# Nanobody design against a Lysobacter DUF2845 domain-containing protein

The target, a DUF2845 domain-containing protein from Lysobacter: MFAFTLLAASSAQAAESYAFGNRVLTVGDTAGKLVELAGSPVHKEPVENKFGAHEAERWEFRRDDKTLLVTIRDGKVYQIDEVY

The starting nanobody, numbered sequentially like the target: EVQLLESGGGEVQPGGSLRLSCAASGFTFSDFLMSWYRQAPGKQREWVSTILSSGWTNYAESVKGRFTISRDNAKNTLYLQMSSLRAEDTAVYYCATKVLEFDGDRLEAEEYWGQGTLVTVKP

Every structure and outcome here is a prediction, and none is measured.

## CDR2 and the neighboring loops

Applied to the starting design, our reference, Trp56Ile/Glu101Leu/Glu111Phe is predicted to disfavor binding. In the reference, Trp56 of CDR2 lies against target Arg62, while in CDR3 Glu101 rests on target Lys50 and Glu111 grazes target Ala8. The variant cannot be placed reliably on the target, so contacts do not tell us which mutation matters.

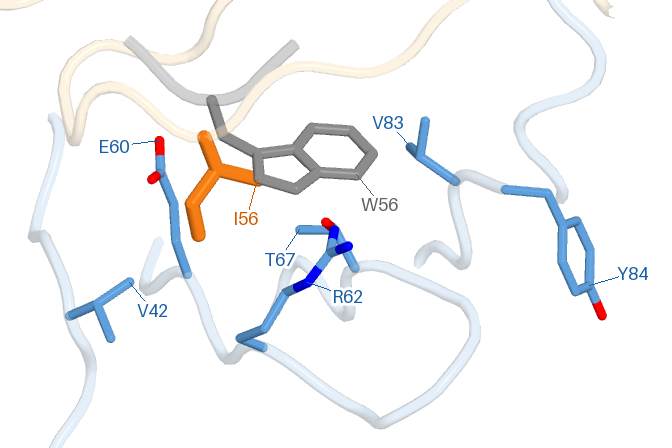
Trp56Ile near target Glu60, Arg62 and Thr67, with the old side chain gray, the new one orange and target residues blue. Throughout, dashed lines are the polar contacts of just the one model drawn; some don't hold up in repeat predictions, and the text doesn't count them.

Against the reference, Phe32Tyr/Ser53Gly/Glu101Arg is expected to win on binding. In CDR1, Phe32 has no steady partner, whereas Tyr32 meets target Glu45 and Pro46. Binder Gly53 gives up serine's hydrogen bonds to target His43 and Glu45. Binder Arg101 still touches target Lys50, and adds a salt bridge to Glu48 and a hydrogen bond to the Asn49 backbone. The charge pairing plausibly helps, but the pose shifts and no mutation is isolated. All three are carried forward in the new reference.

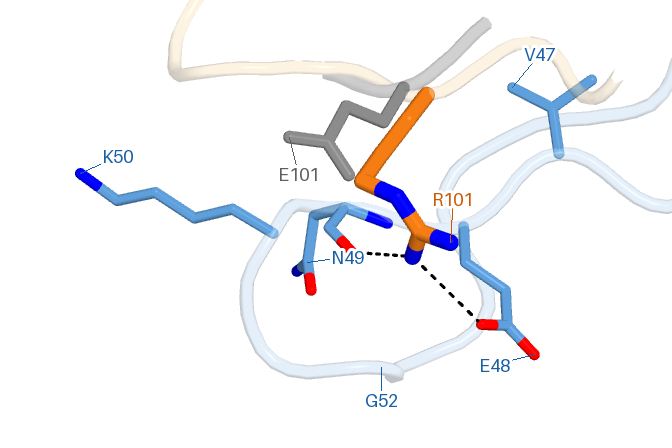
Glu101Arg beside target Glu48, Asn49 and Lys50.

In terms of predicted binding, Asp31Tyr/Trp56Asp/Asp105Val makes the binder far inferior to the reference. Beforehand, binder Asp31 contacts target His43 and Pro46, Trp56 leans on target Arg62, and Asp105 forms a salt bridge with target Arg73. The variant has no dependable pose. Removing both the tryptophan ring and a charge pair may be costly, though this design cannot separate the effects.

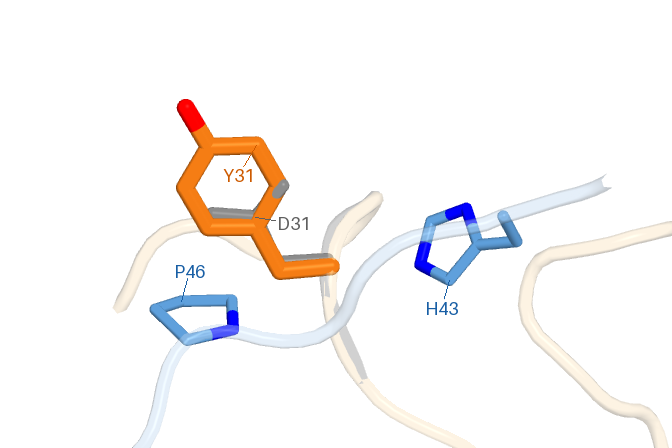
Asp31Tyr near target His43 and Pro46, with the variant laid onto the earlier design's pose.

## CDR3 near target Tyr78 and Arg58

The Arg106Tyr variant's modelled grip on the target is about as tight as before. Arginine and tyrosine alike only brush target Tyr78, which suggests that this CDR3 side chain contributes little to the interface. The reference keeps Arg106.

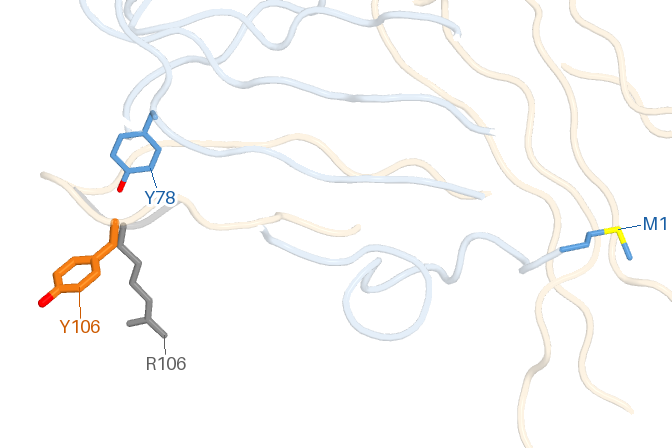
Arg106Tyr with target Met1 and Tyr78.

Versus the reference, the Leu100Thr variant is predicted to be the weaker binder. In CDR3, Leu100 packs against target Leu6, Val47 and Arg58, and the shorter threonine exchanges this for a hydrogen bond to Arg58. The pose shifts, drawing binder Tyr32 off target Glu45 and Pro46 while bringing binder Asp103 against target Lys50. The new contacts apparently do not repay those lost.

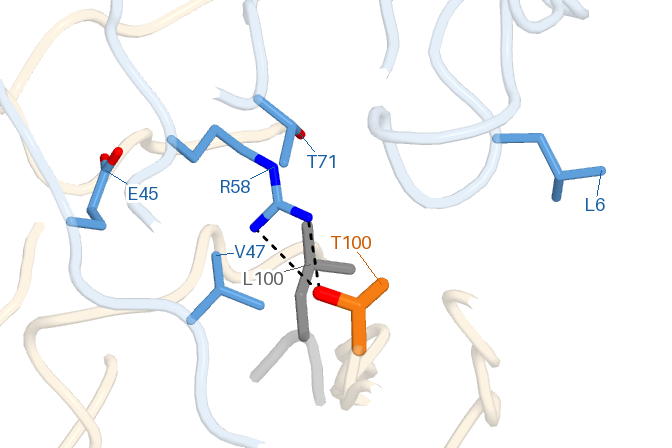
Leu100Thr among target Leu6, Val47 and Arg58.

## CDR2 near target Glu60 and Arg62

The computed effect of Trp56Leu is reduced target engagement relative to the reference. Tryptophan lies against target Arg62, but leucine scarcely reaches that residue, Glu60 or Thr67. A broad aromatic ring is a good partner for arginine, and this single mutation suggests that being hydrophobic is not enough here.

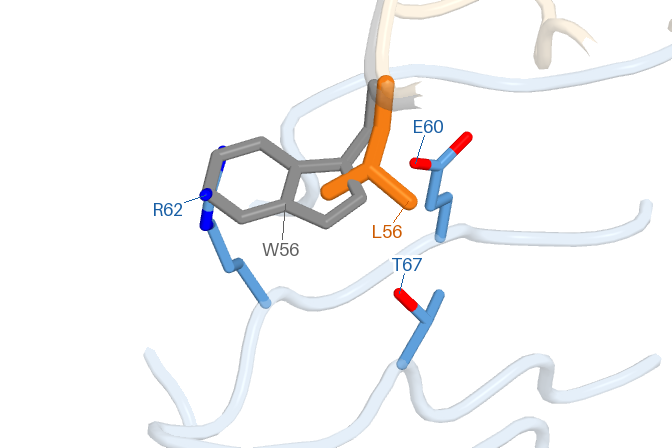
Trp56Leu facing target Glu60, Arg62 and Thr67.

Applied to the reference, Gly53Asn strongly disfavors binding in the prediction. Binder Gly53 sits at the edge of contact with target His43 and Glu60, and the asparagine variant yields no trustworthy pose. There may be too little room for the amide, or the loop may prefer a very small residue.

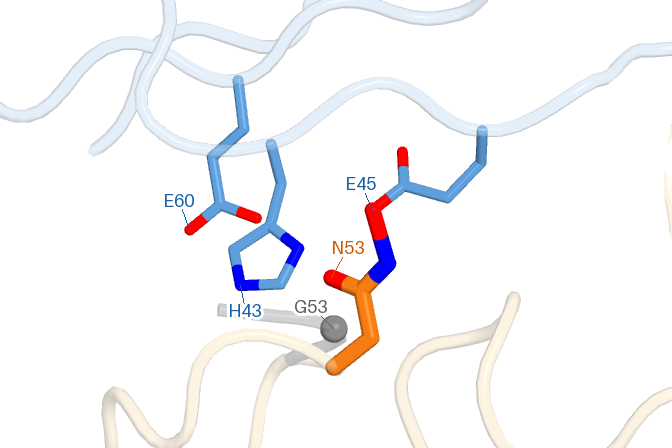
Gly53Asn near target His43, Glu45 and Glu60.

## CDR1 along the target strand around Pro46

Against the reference, Asp31Tyr alone is predicted to win on binding. Aspartate touches target Pro46 and makes a backbone hydrogen bond to His43. Tyrosine loses that bond but lies across target Pro46 and Glu48, and a neutral ring plausibly suits this acidic strand better than a carboxylate. As the pose shifts, binder Leu33 reaches target Val83 and binder Tyr32 loses its packing.

Tyr31 joins the reference. The earlier loss with Asp31Tyr/Trp56Asp/Asp105Val now points to one or both of its companion mutations.

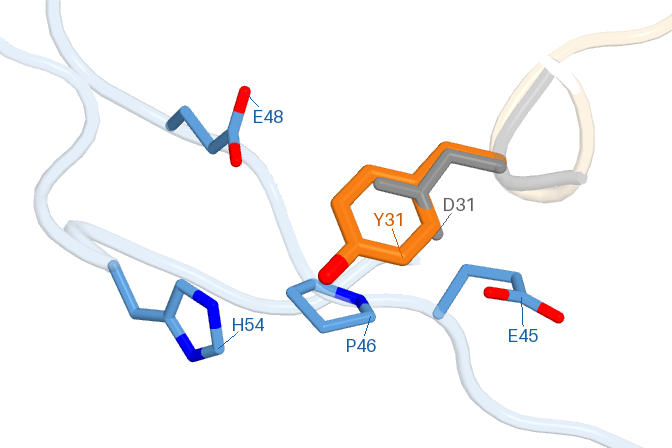
Asp31Tyr near target Glu45, Pro46 and Glu48, with the old binder laid onto the new pose.

## CDR3 between target Val47 and Tyr78

For binding the target, Phe102Met/Gly104Ala/Leu107Asp is expected to leave the binder far inferior to the reference. Binder Phe102 nestles among target Val47, Asn49, Glu55, Ala56, Thr71, Arg73 and Tyr78, and its backbone pairs with those of Glu48 and Lys50. Binder Gly104 and Leu107 make backbone hydrogen bonds to target Arg73 and Tyr78, respectively. With all three changed, no reliable pose emerges and the cost cannot be apportioned.

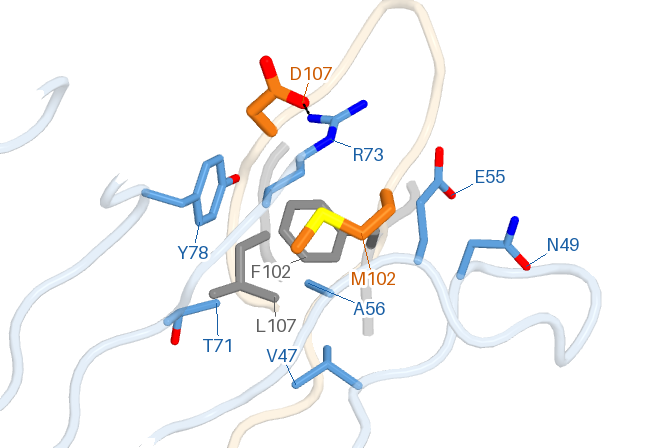
Phe102Met/Leu107Asp with target Val47, Ala56, Arg73 and Tyr78.

The Leu100Pro variant's predicted grip is neither clearly tighter nor looser than before. Proline keeps leucine's contact with target Arg58 and adds Val47. In the shifted pose, binder Tyr32 regains target Glu45 and Pro46, while binder Tyr31 leaves target Glu48 and Leu33 leaves target Val83. Gains and losses seem to cancel, and the reference is unchanged.

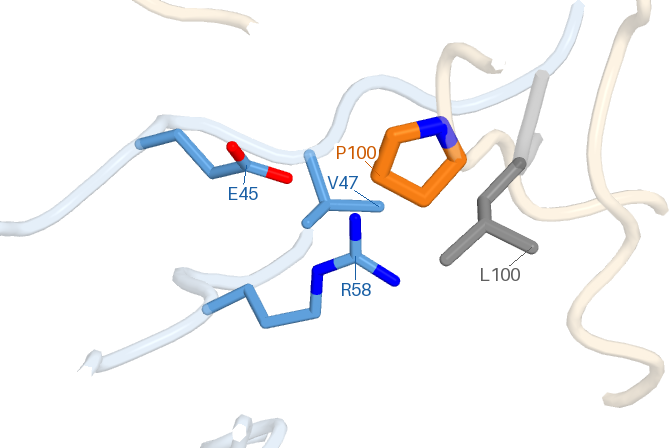
Leu100Pro beside target Glu45, Val47 and Arg58.

Versus the reference, the Phe102His variant is computed to be much the weaker binder. Phenylalanine occupies the site lined by target Val47, Ala56, Arg73 and Tyr78, whereas the histidine variant cannot be placed with confidence. Histidine is also aromatic, but smaller and more polar, so the site probably needs a substantial nonpolar ring.

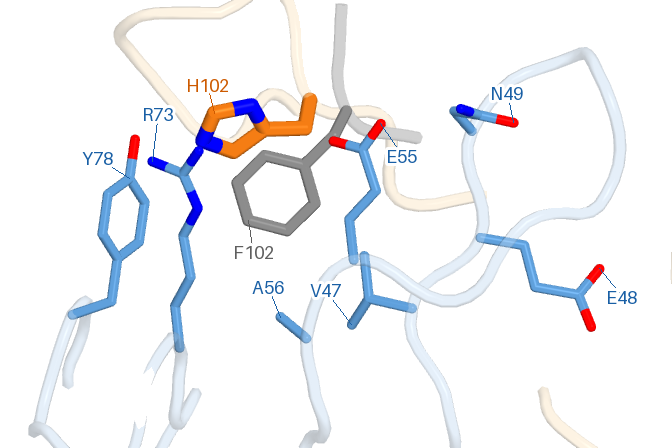
Phe102His among target Val47, Ala56, Arg73 and Tyr78.

With Leu107Trp, predicted target engagement falls far below that of the reference. Binder Leu107 rests on target Tyr78 and makes a backbone hydrogen bond to it. The variant's pose is uncertain, so we can only infer that the bulky indole fits poorly and disturbs the loop.

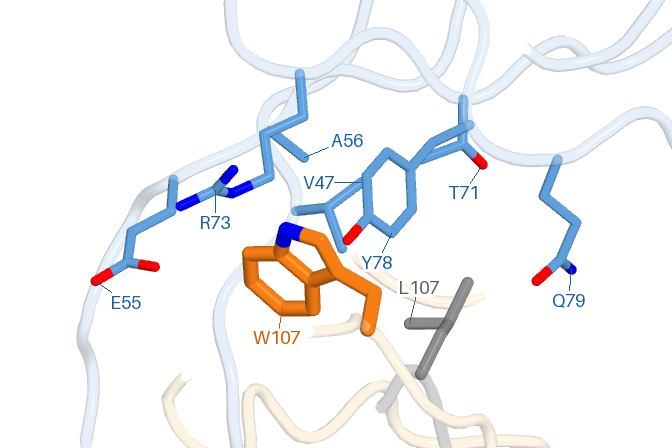
Leu107Trp near target Val47, Tyr78 and Gln79.

Applied to the reference, Asn58Asp/Phe102Met/Asp105Ser is predicted to disfavor binding heavily. The mutations add a charge where binder Asn58 touches target Tyr84, replace the Phe102 ring with a flexible chain, and remove the carboxylate that pairs with target Arg73. No credible pose results. Position 102 is a natural suspect given Phe102His, but methionine is not tested there alone.

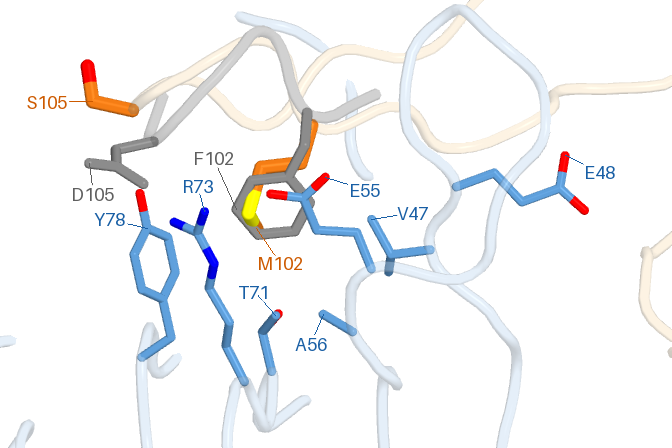
Phe102Met/Asp105Ser with target Val47, Arg73 and Tyr78.

Against the reference, Leu100Gln comes out ahead on predicted binding. Leucine packs against target Arg58, while glutamine only skims Val47, Glu48, Arg58, Gln79 and Asp81. Elsewhere, binder Thr28 gains a hydrogen bond to target Glu48 and Tyr31 a backbone hydrogen bond to target Arg58, although binder Tyr37 leaves target Leu7. Glutamine's own contacts do not explain the gain, which may be indirect. Gln100 enters the reference.

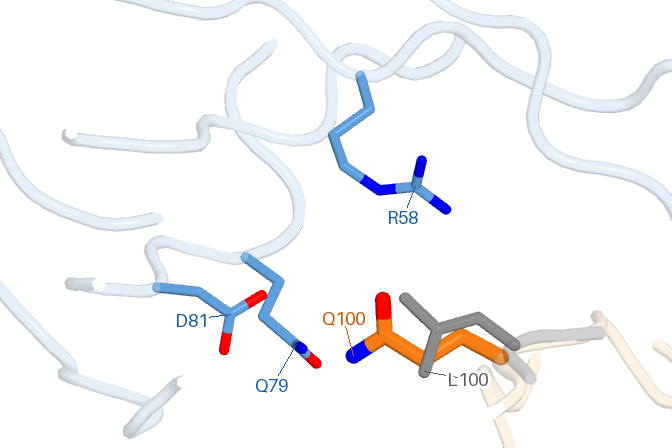
Leu100Gln near target Arg58, Gln79 and Asp81.

## Where CDR1 meets CDR3

In terms of modelled binding, Tyr31Gln/Tyr32Leu/Gln100Tyr makes the binder far inferior to the reference. Binder Tyr31 engages target Pro46, Glu48 and Arg58, but Gln31 rests on target Glu45 instead. Binder residue 32 stays marginal, and Tyr100 settles against target Arg58. The pose moves, breaking the bond from binder Thr28 to target Glu48. Losing the ring at position 31 is a plausible cause, though the other mutations may contribute.

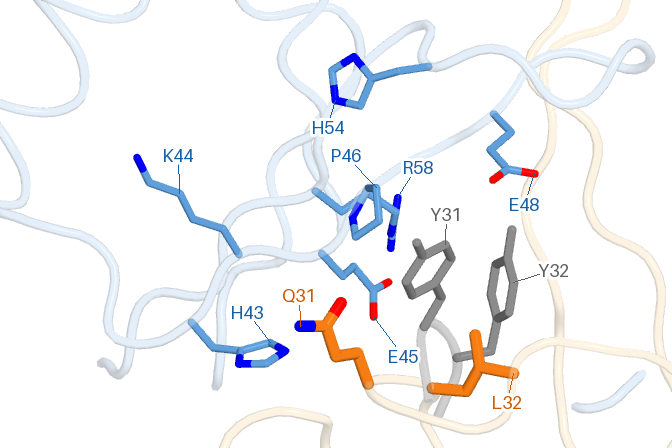
Tyr31Gln/Tyr32Leu along target Glu45, Pro46, Glu48 and Arg58.

## The CDR2 and CDR3 sides of the interface

The Leu52Tyr/Trp56Arg/Asp105Arg variant's expected grip is far looser than before. Binder Tyr52 keeps leucine's contacts with target Glu60 and Thr67 and adds Val83. Binder Trp56 spans target Arg62, Lys66, Thr67, Val83 and Tyr84, whereas Arg56 hydrogen bonds to target Thr67 but brings positive charge close to Arg62. Binder Arg105 forfeits the salt bridge to target Arg73, and the pose shifts. Mismatched charge at either site could account for the loss.

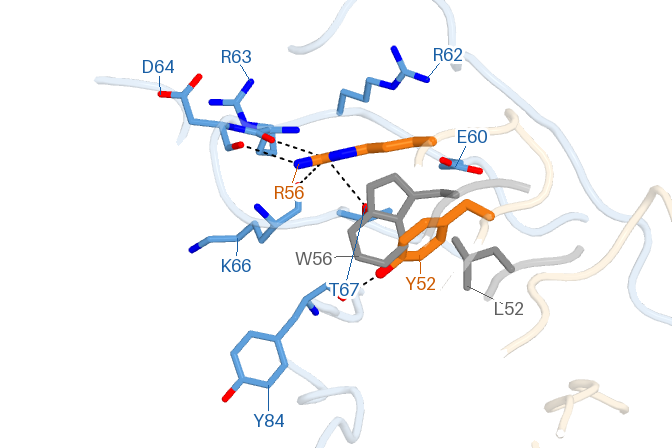
Leu52Tyr/Trp56Arg facing target Glu60, Arg62, Lys66 and Thr67.

Versus the reference, the Leu107Phe variant is predicted to bind more weakly. Phenylalanine still touches target Tyr78 and reaches Val47 and Gln79 as well, but the backbone hydrogen bond to Tyr78 disappears. More contact need not mean a better fit. Together with the larger loss for tryptophan, this suggests that the position tolerates added bulk poorly.

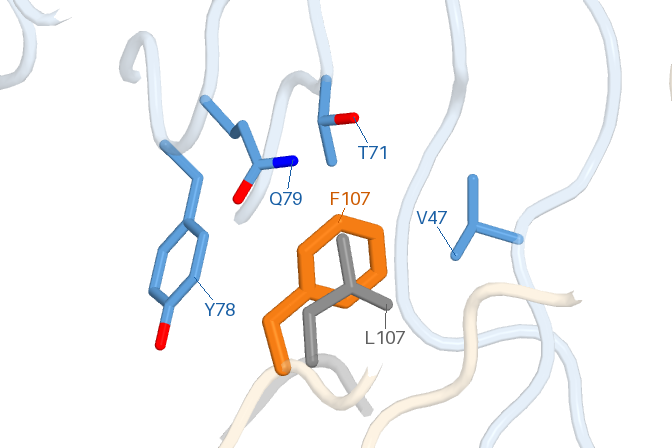
Leu107Phe beside target Val47, Tyr78 and Gln79.

The modelled effect of Ser54Ile/Lys98Leu/Gly104Ala is sharply reduced engagement relative to the reference. Binder Ile54 stays against target His43 but lacks serine's hydrogen bond to Glu60. Binder Leu98 touches target Leu7 in place of lysine's hydrogen bond to the Ala12 backbone, while Ala104 preserves the backbone bond to target Arg73. The lost polar contacts are a reasonable explanation, although no mutation is isolated.

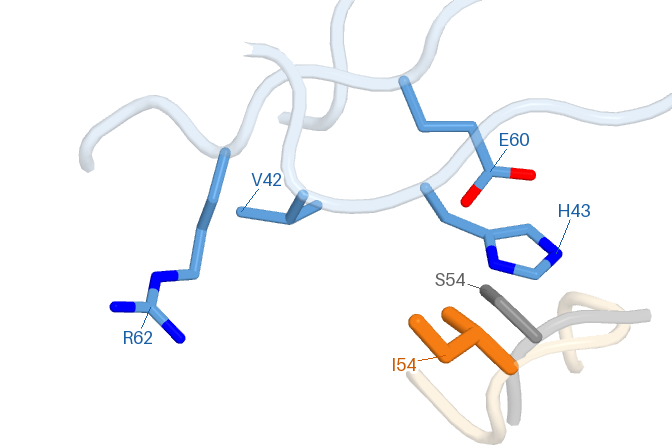
Ser54Ile near target Val42, His43, Glu60 and Arg62.

## The whole interface

The best design carries Asp31Tyr/Phe32Tyr/Ser53Gly/Leu100Gln/Glu101Arg. Its interface is modelled with confidence, and it is predicted to bind far better than the start.

Its sequence: EVQLLESGGGEVQPGGSLRLSCAASGFTFSYYLMSWYRQAPGKQREWVSTILGSGWTNYAESVKGRFTISRDNAKNTLYLQMSSLRAEDTAVYYCATKVQRFDGDRLEAEEYWGQGTLVTVKP

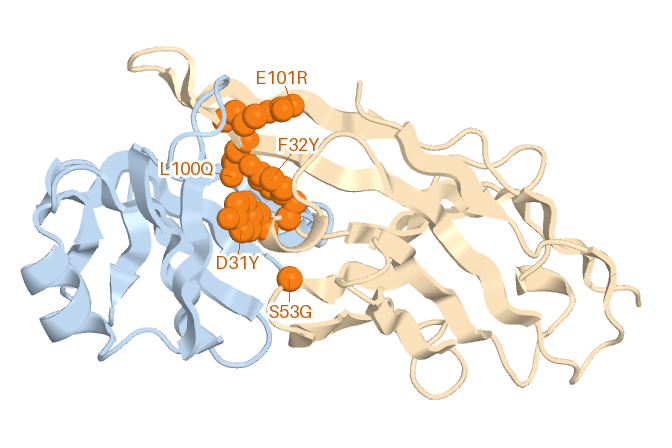
The whole final complex, with the target pale blue, the binder pale orange and side chains that differ from the start as orange spheres.

In CDR3, the predictions favor a nonpolar ring at binder position 102, seated among target Val47, Ala56, Arg73 and Tyr78, and a moderately sized leucine at 107. Binder Asp103 and Asp105 supply negative charge for target Lys50 and Arg73, though neither is tested alone. Glutamine is the best residue tried at binder position 100, and threonine's result indicates that polarity alone is not the reason.

In CDR1, the predictions favor tyrosine at 31, over target Pro46 and Glu48. In CDR2 they favor tryptophan at 56 against target Arg62, a very small residue at 53 and probably a hydroxyl at 54 for target Glu60. Binder Tyr32, Gly53 and Arg101 improve on the start as a group, with their separate shares unknown.

On the binder, the predictions argue against histidine at 102, aromatic bulk at 107, leucine at 56 and asparagine at 53. Less directly, they also discourage placing positive charge opposite target Arg62 or Arg73.